Q: What is the target, and where is the site?

A: It is RelE, the toxin of an addiction module from Pseudomonadota. The site spans a helix, several strands and nearby loops. All structures and binding outcomes here are predictions, with no measurements behind them.

Q: The target sequence is: MKLIWTPEAEKDRLDVLDYIAVDDPAAALRMNRVFQLAAERAATFPMAARAGDVPGTRELIPHPHYRLVYQIKGEAVWILGIIHTARQWPPAGDGTS

The starting binder, a nanobody, is: DVQLVESGGGVVQPGGSLRLSCVASGYTVEYNLTGWYRQAPGKEREKVAHILPFGDTEYADSAKGRFTISRDESKNTVYLQMNSLRPEDTAAYYCRALLLSNYREYWGQGTLVTVSS

This is the structural model for those sequences.
């Protein structure tokens, strides 16, 4: 299937890489490759990943610390975000922060 | 730099209609969750309606059949059409964004709806 990254997901990707690169630029490059390969796997096997927390989404875990969230729309896989695995959905279910 | 700006609130008689608008910036409404919540005086904030990525909708039981959530992707705007309004619908109505990119929520300032007989 086609692979498309939303602008928000591309920003997440860059933010993660910038965070890692402060201490270890080579690890940031390796993580970037991990994210790219995970996205390509989602495009190749779009139904193999588990259902995500948001209805209609699916999740891959290409690394212990990061989830890749995507949705199938038409003939494309849309990468919607890269989320740290400790984060939960929904973030504030009843209006408390 | 996510920003949500609500408009369209006001005073209306029972049985009337209002259309709320939420103009979004800093994210794309098509790829994230946007919805409407309301809070009446002395009550907890409650969900009214959500529109999900790519357009699926969810409604609270109190809104079903009377309220319709929709969006205009070209204006990055989400709407709530409220029909057959009742005094119980009196509340501050808030636009809420839940971004799939970072799992964070963002709120607008709210718009007041008053339904009085």
């Amino acid at each position: 299937m086609k692979l498309i990254w939303t602008p928000e997901a591309e920003k997440d990707r860059l933010d993660v890489l910038d965070y890692i690169a402060v201490d270890d630029p080579a690890a940031a490059l390796r993580m970037n490759r991990v994210f790219q390969l995970a996205a390509e796997r989602a495009a190749t096997f779009p139904m193999a990943a588990r259902a995500g927390d948001v209805p209609g989404t699916r999740e891959l875990i290409p690394h212990p610390h990061y989830r890749l969230v995507y949705q199938i729309k038409g003939e494309a896989v849309w990468i919607l975000g890269i989320i740290h695995t400790a984060r939960q959905w929904p973030p504030a279910g009843d209006g408390t922060s | 730099d996510v920003q949500l700006v609500e408009s369209g609130g006001g005073v209306v008689q029972p049985g009337g209609s209002l259309r709320l608008s939420c103009v979004a910036s800093g994210y794309t409404v098509e790829y994230n969750l946007t919805g409407w919540y309301r809070q009446a005086p002395g009550k907890e904030r409650e969900k009214v309606a959500h529109i999900l990525p790519f357009g699926d909708t969810e409604y609270a039981d109190s809104a079903k059949g009377r309220f319709t959530i929709s969006r205009d992707e070209s204006k990055n705007t989400v709407y709530l059409q409220m029909n057959s309004l009742r005094p119980e619908d009196t509340a501050a109505y808030y636009c809420r964004a839940l971004l799939l990119s970072n799992y964070r929520e963002y709120w607008g300032q709210g718009t007041l709806v008053t339904v009085s007989s």

How do they meet?

A: Numbering each chain sequentially, the binder's CDR1 lies by target P7 and E8, CDR2 by W78 and L80, and CDR3 by I83 and W89.

Q: Binder R104, in CDR3, sits near the similarly charged target R87. Would R104E hurt binding?

A: No, it likely has no real effect. E104 finds no steady partner, and binder L98 and L100 lose target P91 and W89, respectively, perhaps offsetting any relief from repulsion. The starting design stays.

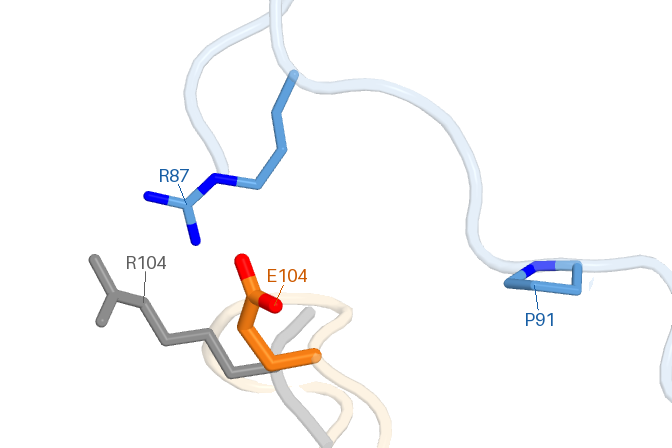
R104E near target R87 and P91, with old side chains gray, new ones orange and target residues blue. Only one of the repeated predictions is pictured each time, with dashes for its possible hydrogen bonds; the text follows the consensus of the predictions, so the two can differ.

Q: In CDR3, L98 touches target W89 and P91, while Y103 hydrogen-bonds to E59 and contacts I83, R87, Q88 and W89. What's the verdict on L98M with Y103F?

A: Unfavorable: weaker predicted binding, with no reliable pose. Phenylalanine lacks tyrosine's hydrogen-bonding hydroxyl, but either change could be responsible.

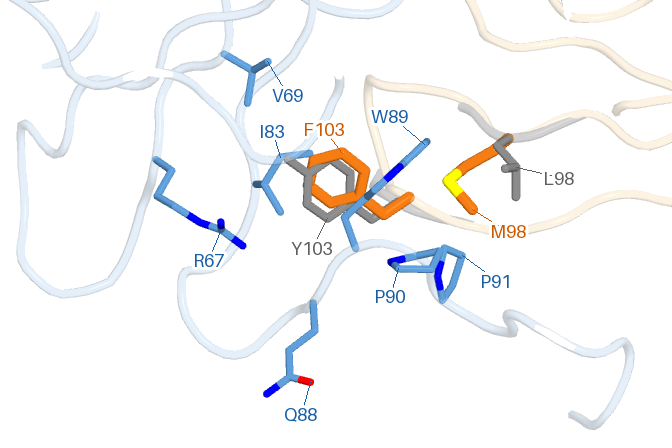
L98M and Y103F overlaid on the earlier pose, near target I83, W89 and P91.

Q: Is R104K with E105I stronger or weaker than the best design so far? R104 neighbors target R87, and E105 touches A92.

A: Weaker, in the prediction, and its placement is uncertain. Lysine keeps the positive charge, while isoleucine removes a negative one.

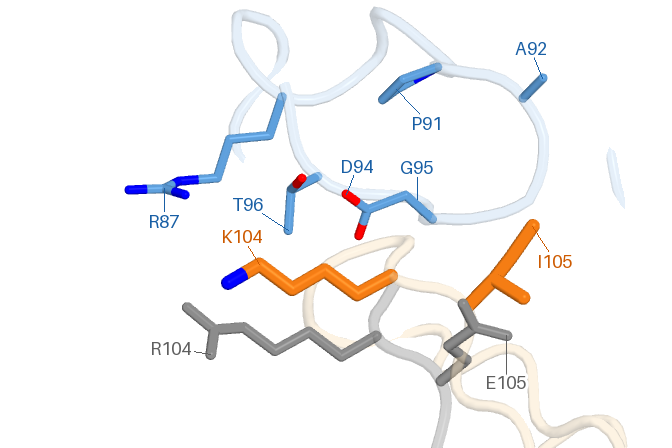
R104K and E105I near target R87, P91 and A92.

Q: Could E105I alone, at that contact with target A92, tighten the hold?

A: No, a looser hold is predicted, again without a dependable pose. This change could therefore account for the previous result, though one contact with alanine hardly explains why.

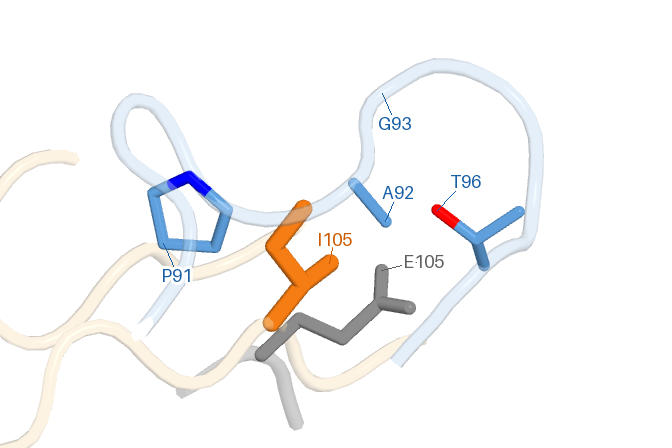
E105I near target P91 and A92.

Q: Would L98D with E105D hurt? L98 rests against target W89 and P91, and E105 against A92.

A: Yes, it's predicted to hurt, leaving the pose unresolved. A charge may be unwelcome against those two rings, but the changes aren't separated.

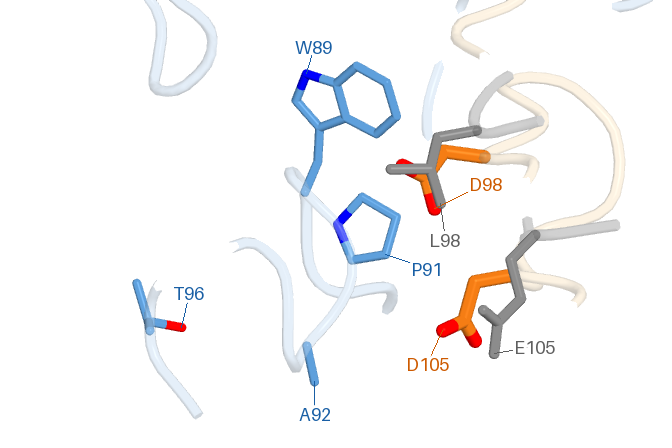
L98D and E105D near target W89, P91 and A92.

Q: Y31, in CDR1, lies against target T6, P7 and W78. What's the verdict on Y31L?

A: Unfavorable: binding is computed to weaken, and no clear pose emerges. Leucine is hydrophobic, but probably cannot replace a broad ring against proline and tryptophan.

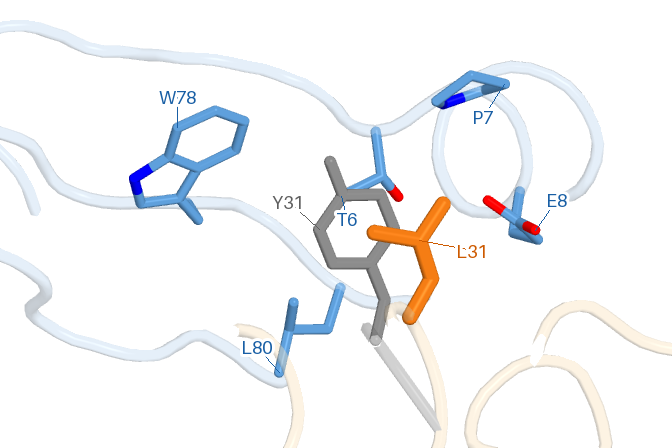
Y31L near target T6, P7 and W78.

Q: In CDR2, L52 grazes target P55, and D56 has no lasting contact. Is L52A with D56E stronger or weaker?

A: Weaker, by prediction, with an uncertain placement. Such sparse starting contacts don't explain the loss.

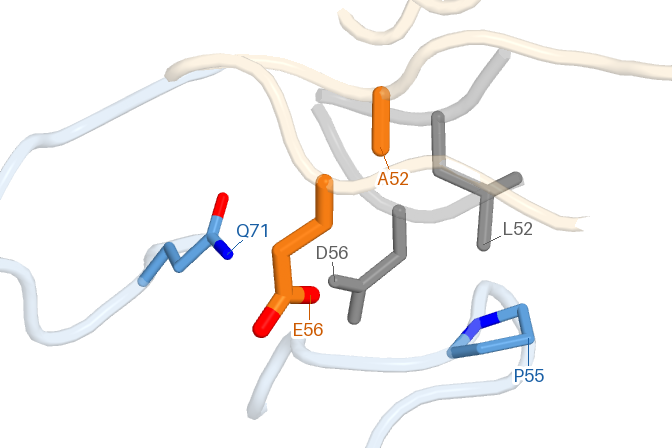
L52A and D56E near target P55 and Q71.

Q: Could Y31H with E58Y tighten the hold? Y31 covers target T6, P7 and W78, while E58, in CDR2, brushes P55.

A: No, the modelled hold is looser and the pose unsettled. Histidine's smaller, more polar ring may cover that patch poorly, though E58Y could also contribute.

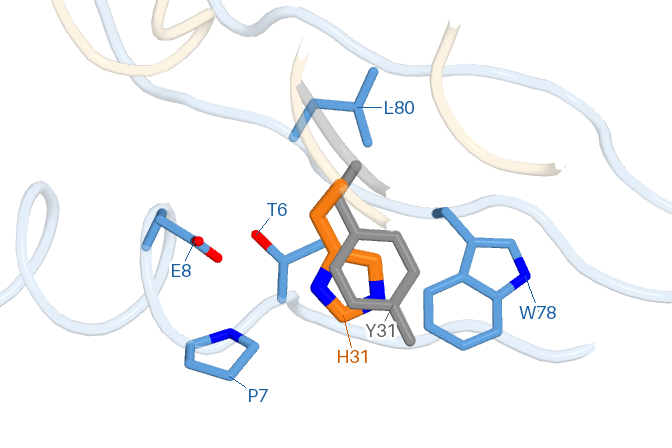
Y31H near target T6, P7 and W78.

Q: Would L52Y with L100I hurt? L52 skims target P55, and L100, in CDR3, contacts V54, L80 and W89.

A: No, it should help, actually. Y52 lies against target V54 and P55, I100 meets V54, V69 and L80, and binder L33 picks up W89. A larger ring and a reshaped hydrophobic side chain plausibly fit this nonpolar surface better, though their shares are unknown. Both carry forward in the best design so far.

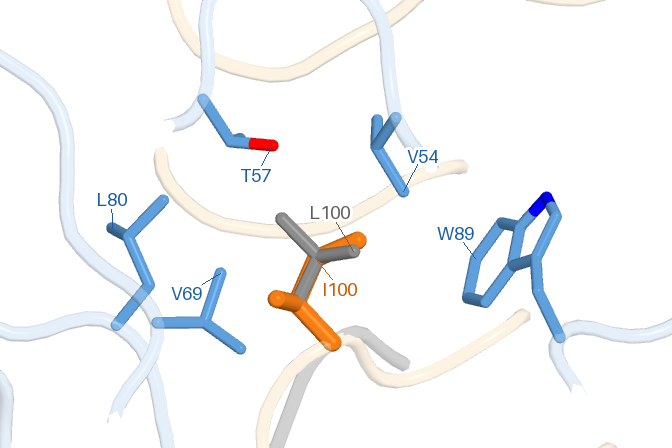
L100I near target V54, V69, L80 and W89.

Q: Binder F54, in CDR2, sits among target Q71, K73, W78 and L80. What's the verdict on F54V?

A: Unfavorable: much weaker predicted binding, with no trustworthy pose. Valine is probably too short to span the surface that the ring covers.

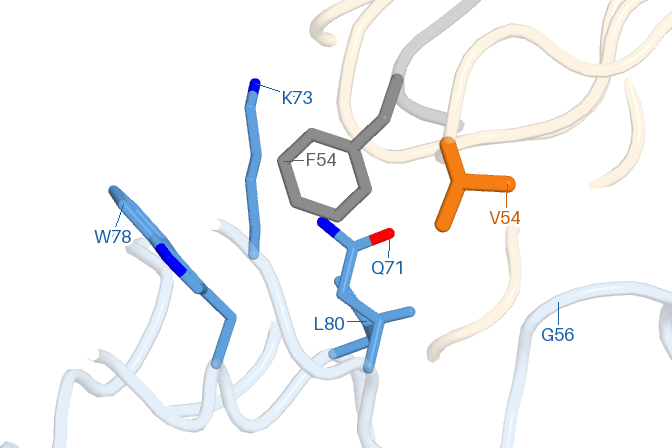
F54V near target Q71, K73, W78 and L80.

Q: Is Y31L with S101I stronger or weaker? Y31 meets target T6, P7 and W78, and S101, in CDR3, touches E8.

A: Far weaker, as modelled, and its position is unclear. Y31L is already unfavorable alone, so the cost of isoleucine beside an acid remains unknown.

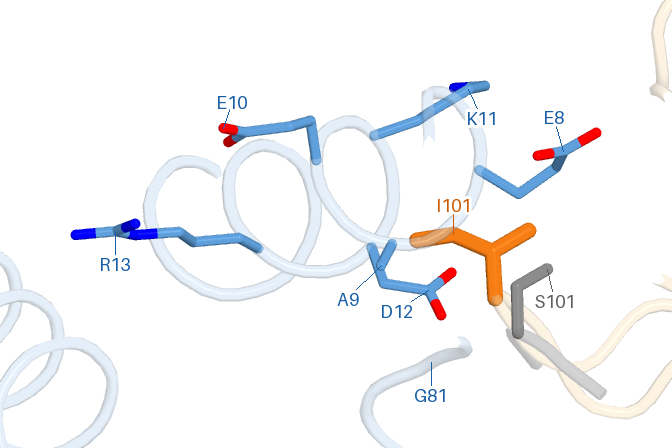
S101I overlaid on the earlier pose, near target E8 and D12.

Q: N32, in CDR1, hydrogen-bonds to target E8, and Y103 contacts I83, R87, Q88 and W89. Could N32L with Y103A tighten the hold?

A: No, a far looser hold is expected, with no settled pose. The pair removes both a hydrogen-bonding amide and a large ring, and either loss could matter.

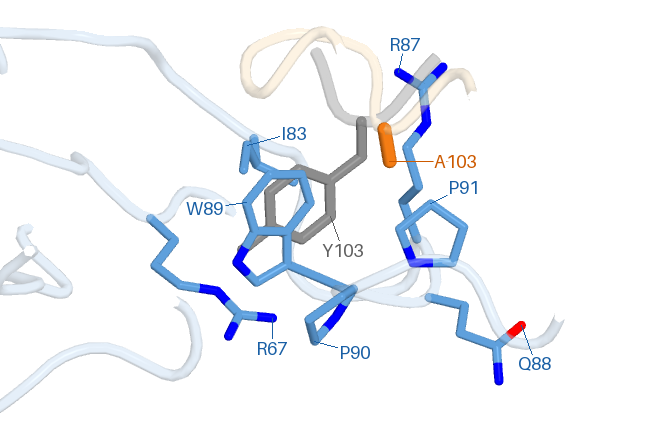
Y103A near target I83, R87, Q88 and W89.

Q: Would Y103L alone, against those same target residues, hurt?

A: Yes, it's predicted to hurt badly, and the binder can't be reliably placed. Hydrophobicity alone seems insufficient here, as leucine lacks tyrosine's reach, flat face and hydroxyl.

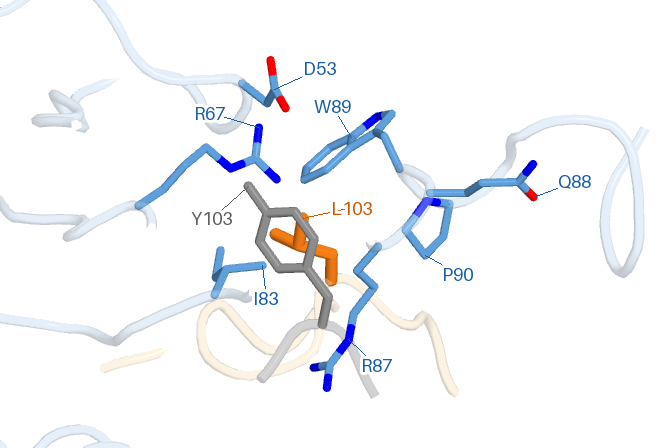
Y103L near target I83, R87, Q88 and W89.

Q: T28, in CDR1, hydrogen-bonds to target E8 through both backbone and side chain. What's the verdict on T28I?

A: Favorable: stronger predicted binding. I28 keeps the backbone bond and nestles against target P7 and E8, while binder L33 loses W89. The added nonpolar contact apparently outweighs the lost hydroxyl. This becomes the best design so far.

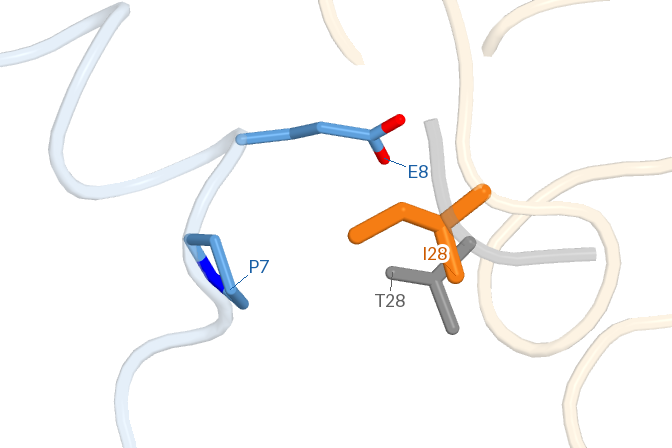
T28I near target P7 and E8.

Q: I100 contacts target V54, V69 and L80, while E105 now just grazes P91 and D94. Is I100M with E105D stronger or weaker?

A: Much stronger, in the prediction. M100 keeps target V54 and L80, and D105 has no persistent partner. Binder Y103 gains contacts with target D53, E59 and V69 and leaves R87. Binder N102 loses its backbone hydrogen bond to R87, and L98 loses P91. Flexible methionine and shorter aspartate may let CDR3 resettle toward the strands, but neither earns the credit alone. Both carry forward.

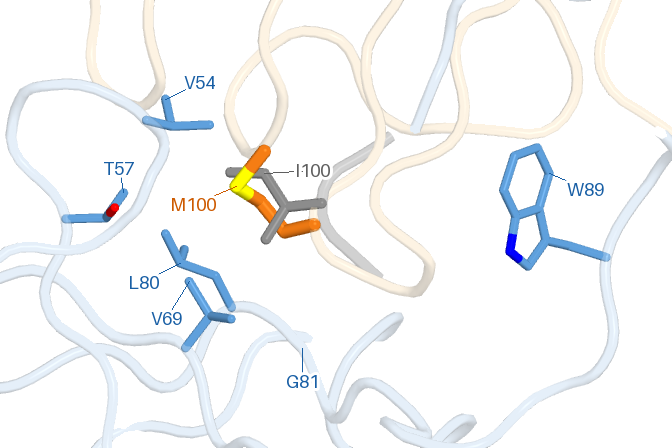
I100M near target V54, V69 and L80.

Q: Could Y31N with Y52W tighten the hold? Y31 lies on target T6, P7 and W78, and Y52 on V54 and P55.

A: No, the computed hold is far looser, without a credible pose. Losing the ring at 31 fits the earlier pattern, although tryptophan might also crowd position 52.

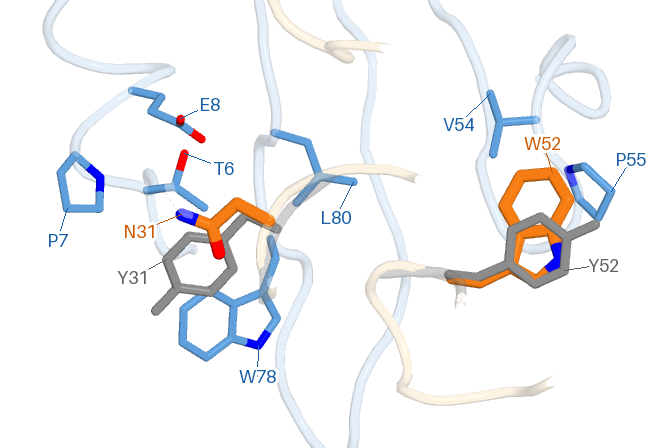
Y31N and Y52W overlaid on the earlier pose, near target P7, V54, P55 and W78.

Q: Would Y31L with Y103L hurt? Y31 keeps its usual partners, while Y103 now contacts target D53, E59, V69 and I83, hydrogen-bonding to E59.

A: Yes, it's predicted to hurt greatly, leaving the placement in doubt. Each change is unfavorable alone in an earlier design, and both rings probably still matter.

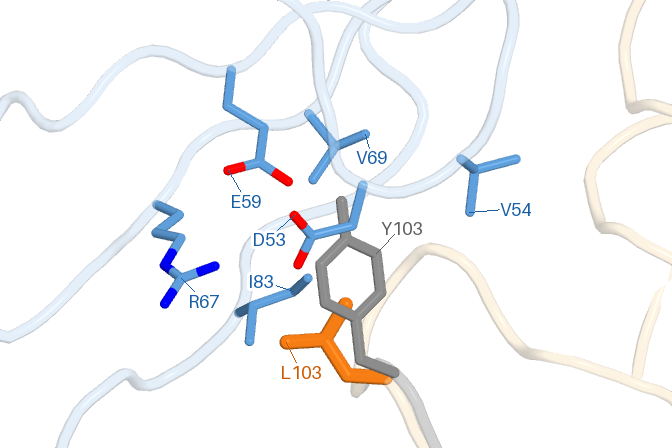
Y103L overlaid on the earlier pose, near target D53, E59, V69 and I83.

Q: Which design is best overall?

A: The one carrying T28I, L52Y, L100M and E105D. It is predicted to bind far better than the start, with a confidently modelled interface.

Its sequence is: DVQLVESGGGVVQPGGSLRLSCVASGYIVEYNLTGWYRQAPGKEREKVAHIYPFGDTEYADSAKGRFTISRDESKNTVYLQMNSLRPEDTAAYYCRALLMSNYRDYWGQGTLVTVSS

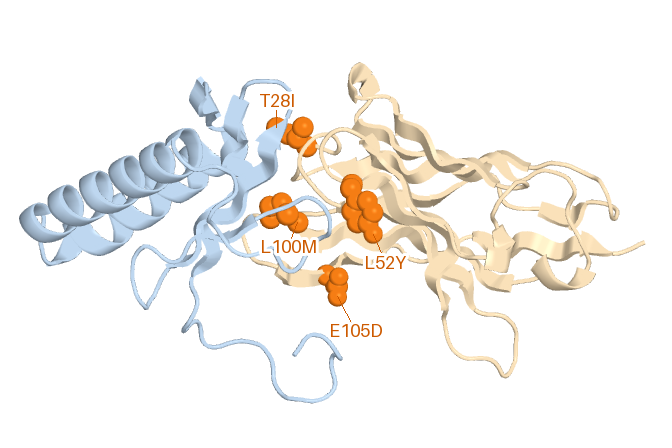
The final complex, with the target pale blue, the binder pale orange and side chains that differ from the start as orange spheres.

Q: What does this target want from a binder?

A: The predictions favor three aromatic anchors: Y31 against target T6, P7 and W78; F54 among Q71, K73, W78 and L80; and Y103 across D53, E59, V69 and I83, with a hydrogen bond to E59.

Around them, they favor nonpolar contact, with isoleucine at binder position 28 against target P7. Tyrosine at 52 and methionine at 100 cover the target's V54, P55 and L80 patch, though each is supported only alongside another change. The best model also keeps polar partners for the helix's acids: binder N32 and the backbone of I28 bond to target E8, and binder S101 to D12.

The predictions argue against replacing the anchors with smaller aliphatic side chains, or placing isoleucine at 105. Reversing the charge at 104 brings no expected gain.